Minibinder variants against a GNAT family acetyltransferase

Target, a GNAT family acetyltransferase from Actinomycetes: MELVRFDGAYAGTVAGWAASVEETRWWCSRDEVTPETVAGWVAQPDTEAYGLMAAGELVAFGELWVEEDEAEAELARLIVAPGHRGRGLGRRFVSLLTREALRRKPAVCLRVNPANTRALRCYAAVGFRAVPQERADEWNRDQPEAYVWLCHEPAA

Starting binder, 89 residues: GLLERIKAALEKYLRLKRPRLDEEAAELFEAFKDDLAEYIYENPKKPELFDKFVAEYSDKYDFSKLSPEQYQKLMAIAVRVMRRVFRDR

Predicted starting complex, target first:
Amino acid sequence: MELVRFDGAYAGTVAGWAASVEETRWWCSRDEVTPETVAGWVAQPDTEAYGLMAAGELVAFGELWVEEDEAEAELARLIVAPGHRGRGLGRRFVSLLTREALRRKPAVCLRVNPANTRALRCYAAVGFRAVPQERADEWNRDQPEAYVWLCHEPAA
Amino acid sequence: GLLERIKAALEKYLRLKRPRLDEEAAELFEAFKDDLAEYIYENPKKPELFDKFVAEYSDKYDFSKLSPEQYQKLMAIAVRVMRRVFRDR
């Protein structure tokens, strides 16, 4: 399995991966994703999109958000191909992407809908931990909904 | 409130990006940033938000002055505001 920069030719494939409106909302805070939606994300300036390749097949997609004036990188829009779920590929992908992010910033964070318990378990298995409540409250202040915010830091 | 936080974020990220902008691009962003802030406030999840803003405001602002490179740099400011203020997933 190999972490690769996302090839935009797979935009249509990725757009078909969410199985429901609820899953689409958990994935990217939208009711619907089309190939044009994914292509638009990939075309955004300063966006780093990644895929996980297994035996020549794309099996996961996600983004790394790095801001010059932020202490943390953020993982966003993470999804595993529906035929490959339940096999630890999510944990592998998140682990690889976290390692890439730690090359850029001293910490890596992400947010997750609190009802998305499978994602919460996955991130916990990779070593993500909840941020302190004061920080979570600050980061949620202007969000349309309250998220669980998790961070991964290298050992001291 | 939220609209004021959007306005402050646009101003901050324009300041940070300004050394990489030519003068026409920076002046254009200064001219439209309050309209963009209101557009973001009213449409926080709109797909392709900056492109849509440009299309809807082309009667008020002349975006044809922007090279493709400069357009992308202005879009990057809007994308950062969306990510920072809303943390759009």

The site includes the target's helical stretch from Glu36 to Ala43, Trp65 on a strand, an acidic loop from Glu67 to Glu70, and loops around Ser29, Pro45 and Gln143. None of these binders has been made or tested, so all structures and binding effects are predictions.

The first design carries Glu48→Tyr, and the complex is predicted to show improved binding. In this binder loop, glutamate only grazes the target's Glu36, whereas tyrosine lies against Glu36, Ala39 and Gly40. The binder's Pro47 and Lys45 also gain contacts. A neutral ring probably suits this helix face better than a carboxylate next to another acid. Tyr48 is kept.

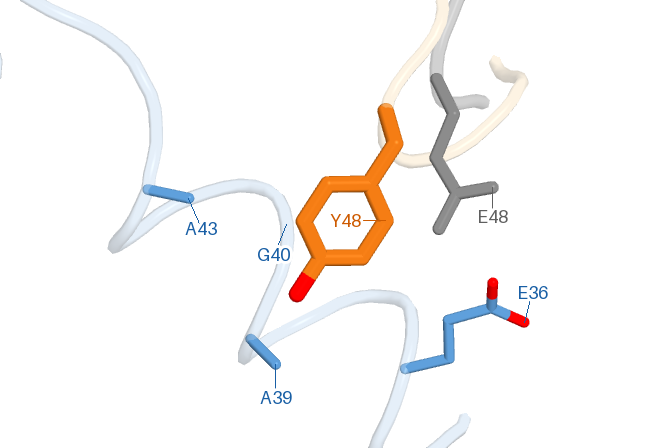
Glu48→Tyr by target Glu36, Ala39, Gly40 and Ala43, with the old side chain gray, the new one orange and target residues blue. Each close-up shows one of several predicted models, with close polar atoms joined by dashes; the description keeps to bonds found in a majority of the models.

Following Arg5→Tyr, in the binder's first helix, the modelled complex is less stable. Tyrosine still touches the target's Asp142, but a hydrogen bond replaces the salt bridge, which suggests that positive charge is useful here. Arg5 stays.

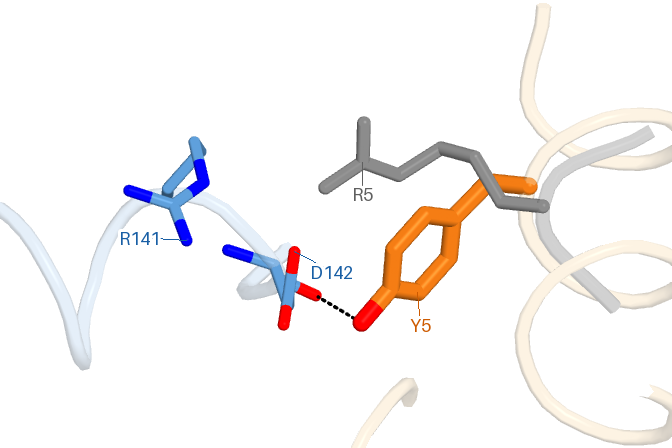
Arg5→Tyr beside target Arg141 and Asp142.

Phe86→Leu, in the binder's fourth helix, is computed to be strongly positive for binding. Phenylalanine only brushes the target's Gln143 and Pro144, and leucine makes no lasting contact, so direct contacts do not explain the gain. The effect may be indirect: binder Arg20 now rests against target Glu68, and binder Lys45 adds a hydrogen bond to target Ser29. Leu86 is carried forward.

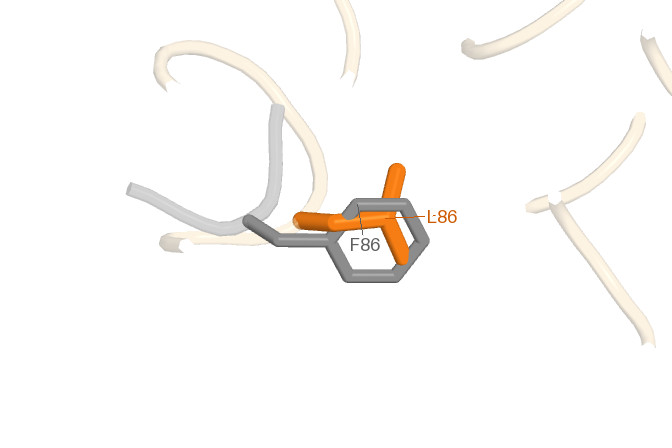
Phe86→Leu, with no target residue near enough to draw.

The design carrying Arg83→Glu is predicted to fall far below the best design so far. From the fourth helix, arginine lies against the target's Trp65 and hydrogen-bonds to Gln44 and Thr47, while its backbone bonds to the target's Arg111. With glutamate, the binder cannot be placed reliably, so its new contacts are unknown. A shorter, acidic side chain plausibly cannot do the same work. Arg83 stays.

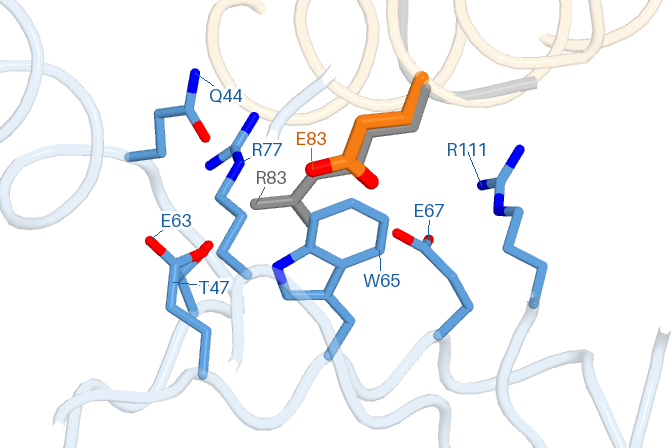
Arg83→Glu laid onto the earlier pose, among target residues including Gln44, Thr47 and Trp65.

Following Arg20→His, in a binder loop, predicted binding is essentially unchanged. Both side chains touch the target's Glu68, with histidine offering a hydrogen bond in place of arginine's salt bridge. That charge pair appears to matter little, and the mutation is not kept.

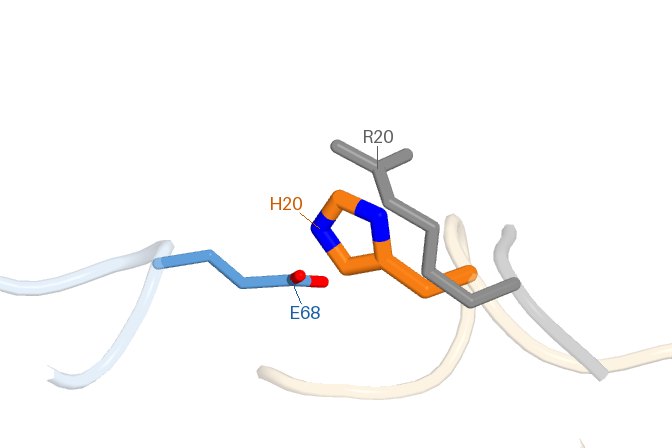
Arg20→His beside target Glu68.

With Lys45→Gln and Arg84→Gln together, the complex is expected to be much less stable. Lysine contacts the target's Ser29 and Arg30, while arginine, on the fourth helix, forms salt bridges with the target's Glu70 and Glu74. Neither glutamine holds a steady contact, and the binder shifts position. Either loss could be responsible, and both mutations are dropped.

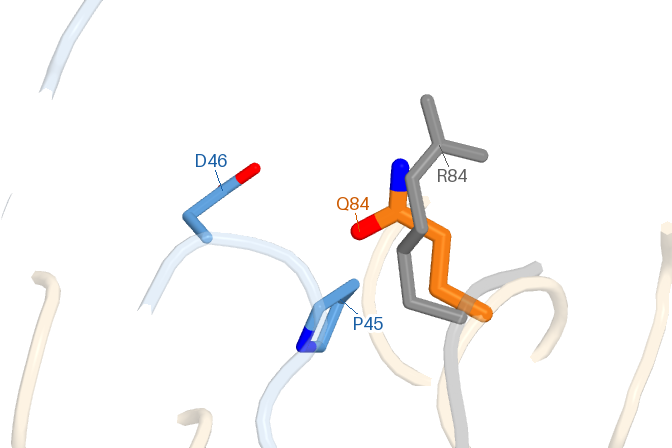
Arg84→Gln near target Pro45 and Asp46, with the old binder laid onto the new pose.

Against the best design so far, the computed effect of Arg80→Val is strongly negative. This fourth-helix arginine pairs with Glu67, Asp69 and Glu70 in the target's acidic loop. Valine still touches Glu67 but has no charge to offer. New salt bridges from the binder's Lys12 and Lys17 to that loop apparently fail to compensate, and valine is set aside.

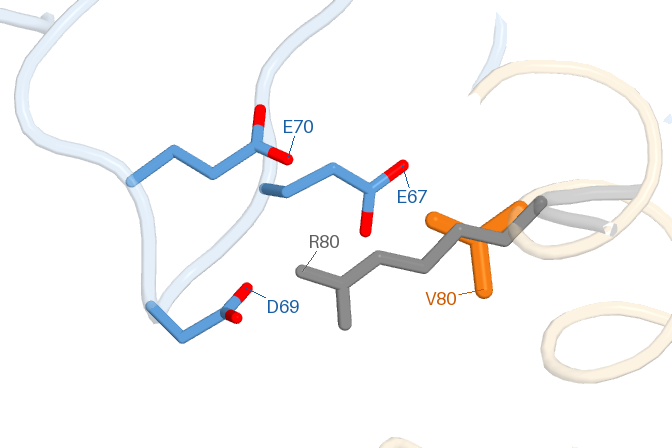
Arg80→Val facing target Glu67, Asp69 and Glu70.

A design carrying Arg80→Lys and Arg87→Gly outperforms the best design so far in predicted binding. Lysine preserves the salt bridges to the target's Glu67 and Glu70, though not Asp69. In the binder's tail, glycine gives up arginine's contacts with target Gln143, Pro144, Glu145 and Tyr147, but retains the backbone hydrogen bond to Ser29. Binder Tyr48 also gains a hydrogen bond to the backbone of target Ala39. Glycine may let the tail settle more easily, but neither mutation can be credited alone. Both are kept.

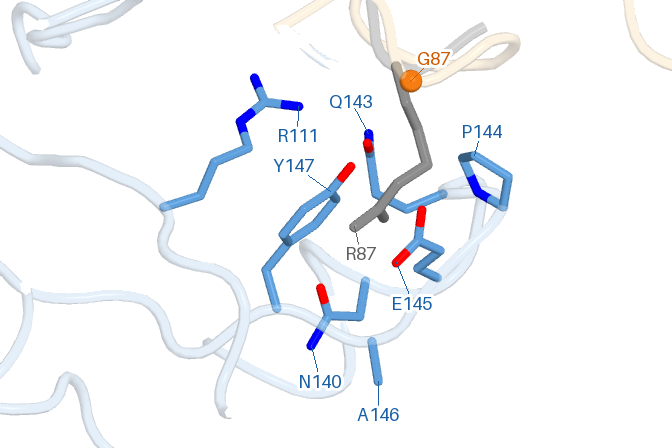
Arg87→Gly among target residues including Gln143, Pro144, Glu145 and Tyr147.

Following Arg18→Ala and Ala76→Ser, the modelled complex shows about the same binding. Alanine at loop position 18 loses arginine's contact with the target's Asp69, while serine on the fourth helix rests on target Pro45 just as alanine does. Binder Arg20 picks up salt bridges to target Glu68 and Asp69, perhaps offsetting the loss. Neither mutation is kept.

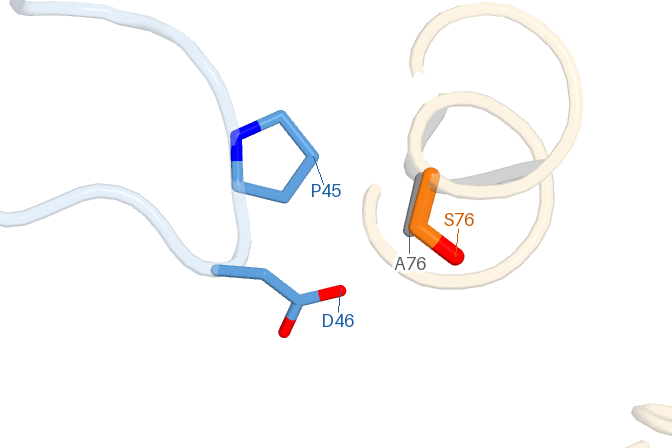
Ala76→Ser beside target Pro45 and Asp46.

After Arg83→Leu, the predicted complex is far less stable. Leucine maintains contact with the target's Trp65 but loses the hydrogen bonds to Gln44, Thr47 and Arg111. Covering the tryptophan therefore seems insufficient. Arginine's polar contacts appear to outweigh any repulsion from the target's nearby Arg77, and Arg83 stays.

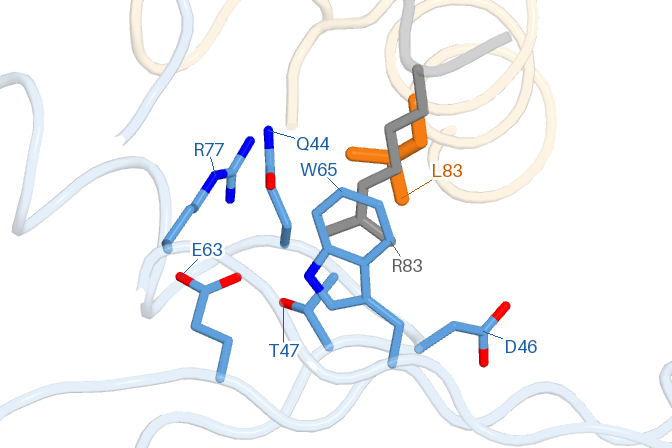
Arg83→Leu among target residues including Gln44, Thr47, Trp65 and Arg77.

Arg83→Lys combined with Leu86→Phe is computed to be strongly negative for binding. No dependable bound arrangement emerges, so it is unclear whether lysine can reproduce arginine's contacts with target Gln44, Thr47 and Trp65. Because the second mutation undoes an earlier large gain, the decline cannot be assigned to lysine alone. Both are dropped.

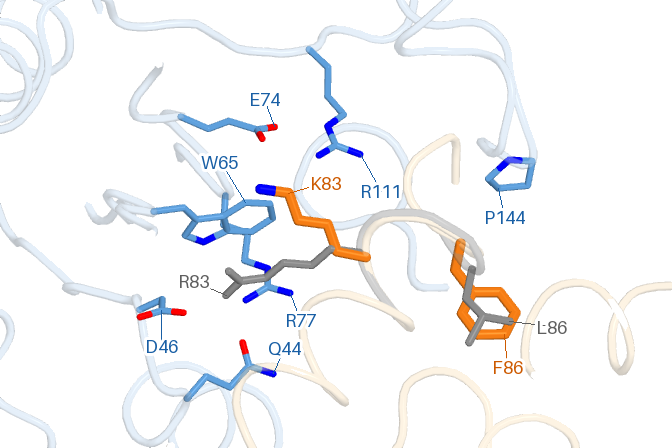
Arg83→Lys and Leu86→Phe laid onto the earlier pose, near target residues including Gln44, Trp65 and Pro144.

The design with Arg89→His, at the binder's C-terminus, is predicted to roughly match the best design so far. Histidine loses arginine's hydrogen bonds to the backbone of target Trp26 and Arg111, but gains one to Tyr147. Both side chains lie against Arg111 and Tyr147, and the binder's backbone bonds to target Ser29 and Arg77 persist, which may explain the tolerance. Arg89 stays.

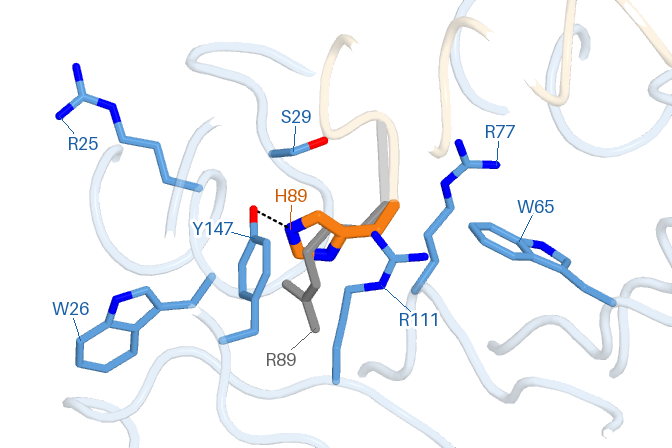
Arg89→His among target residues including Trp26, Ser29, Arg111 and Tyr147.

Following Leu86→Phe and Gly87→Arg, predicted binding is severely impaired. Phenylalanine finds no stable partner, and arginine touches the target's Pro144 but lacks glycine's backbone bond to Ser29. Binder Arg83 loses its hydrogen bond to target Gln44 while gaining a salt bridge to Glu67. Restoring these two bulkier starting residues may disturb how the helix end and tail sit. Neither is kept.

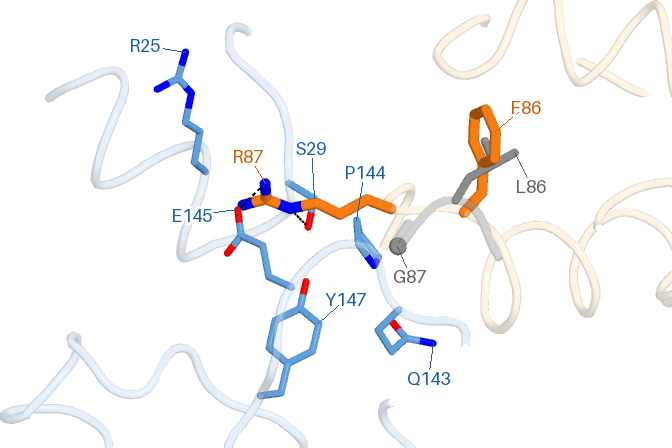
Leu86→Phe and Gly87→Arg near target residues including Ser29, Gln143 and Pro144.

With Val85→Leu, on the fourth helix, the modelled complex is about equally stable. Valine skims the target's Asp142 and Pro144, while the longer leucine settles against Asp142. Nonpolar contact with an acidic residue probably offers little, and Val85 stays.

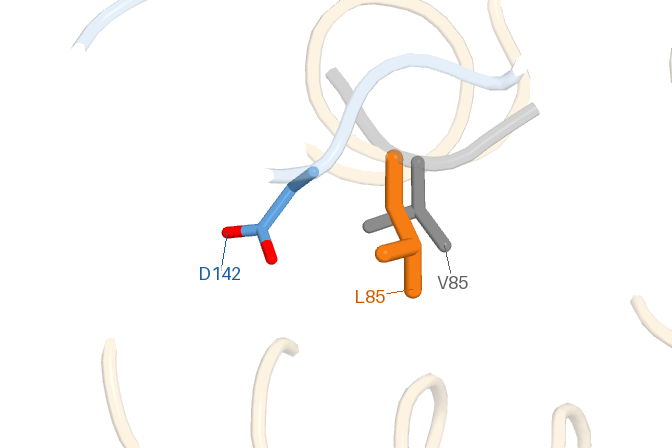
Val85→Leu beside target Asp142.

The computed effect of Lys80→Phe is negative for binding. The ring lies against the target's Glu67 and Glu70 but cannot form lysine's salt bridges to them. Together with the valine result, this suggests that the acidic loop needs positive charge more than bulk. Lys80 stays.

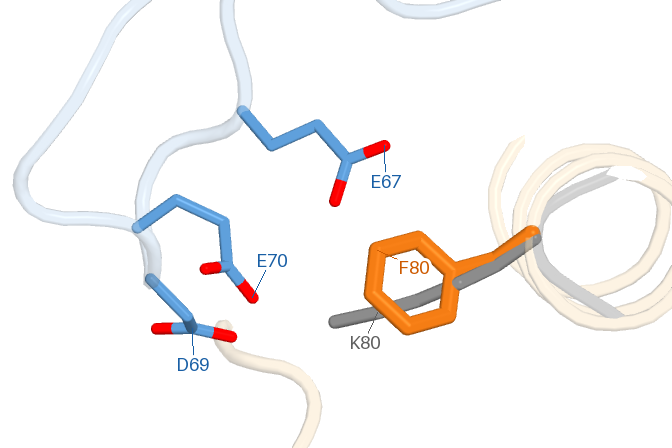
Lys80→Phe facing target Glu67, Asp69 and Glu70.

The design carrying Val79→Thr is expected to bind about as well as the best design so far. Similar in shape to valine, threonine keeps this fourth-helix position against the target's Gln44 and also touches Pro45. Its hydroxyl gains no hydrogen bond to the target, and Val79 stays.

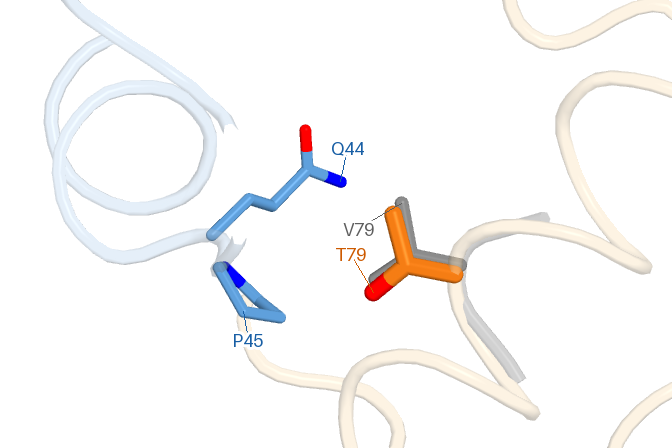
Val79→Thr beside target Gln44 and Pro45.

The best design overall combines Glu48→Tyr, Arg80→Lys, Phe86→Leu and Arg87→Gly. It is predicted to bind far better than the starting binder, and its interface is modelled with confidence.

Final sequence: GLLERIKAALEKYLRLKRPRLDEEAAELFEAFKDDLAEYIYENPKKPYLFDKFVAEYSDKYDFSKLSPEQYQKLMAIAVKVMRRVLGDR

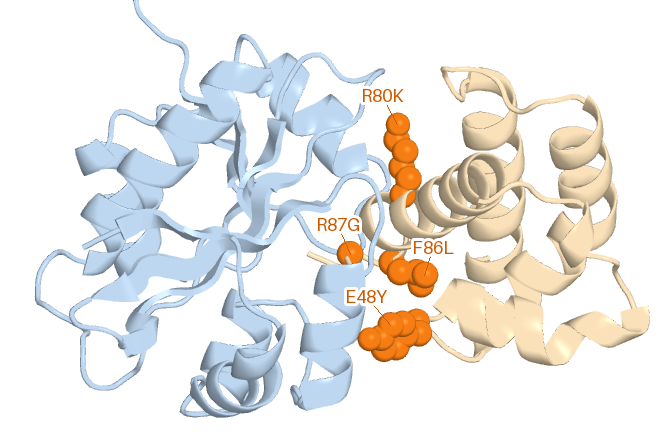
The whole final complex, with the target pale blue, the binder pale orange and side chains that differ from the start as orange spheres.

Against this target, the predictions favor an interface carried by the binder's fourth helix, with arginine at 83 to cover target Trp65 and hydrogen-bond to Gln44 and Thr47, and a positive side chain at 80 facing the acidic loop. They also favor binder Tyr48 against the target's helix, Arg5 near target Asp142, leucine at 86, and glycine at 87 in combination with Lys80. Binder positions 20, 79, 85 and 89 tolerate the mutations tried, as do 18 and 76 together. The changes to avoid are glutamate or leucine at 83, nonpolar residues at 80, phenylalanine at 86, tyrosine at 5, and neutralizing Lys45 and Arg84 together.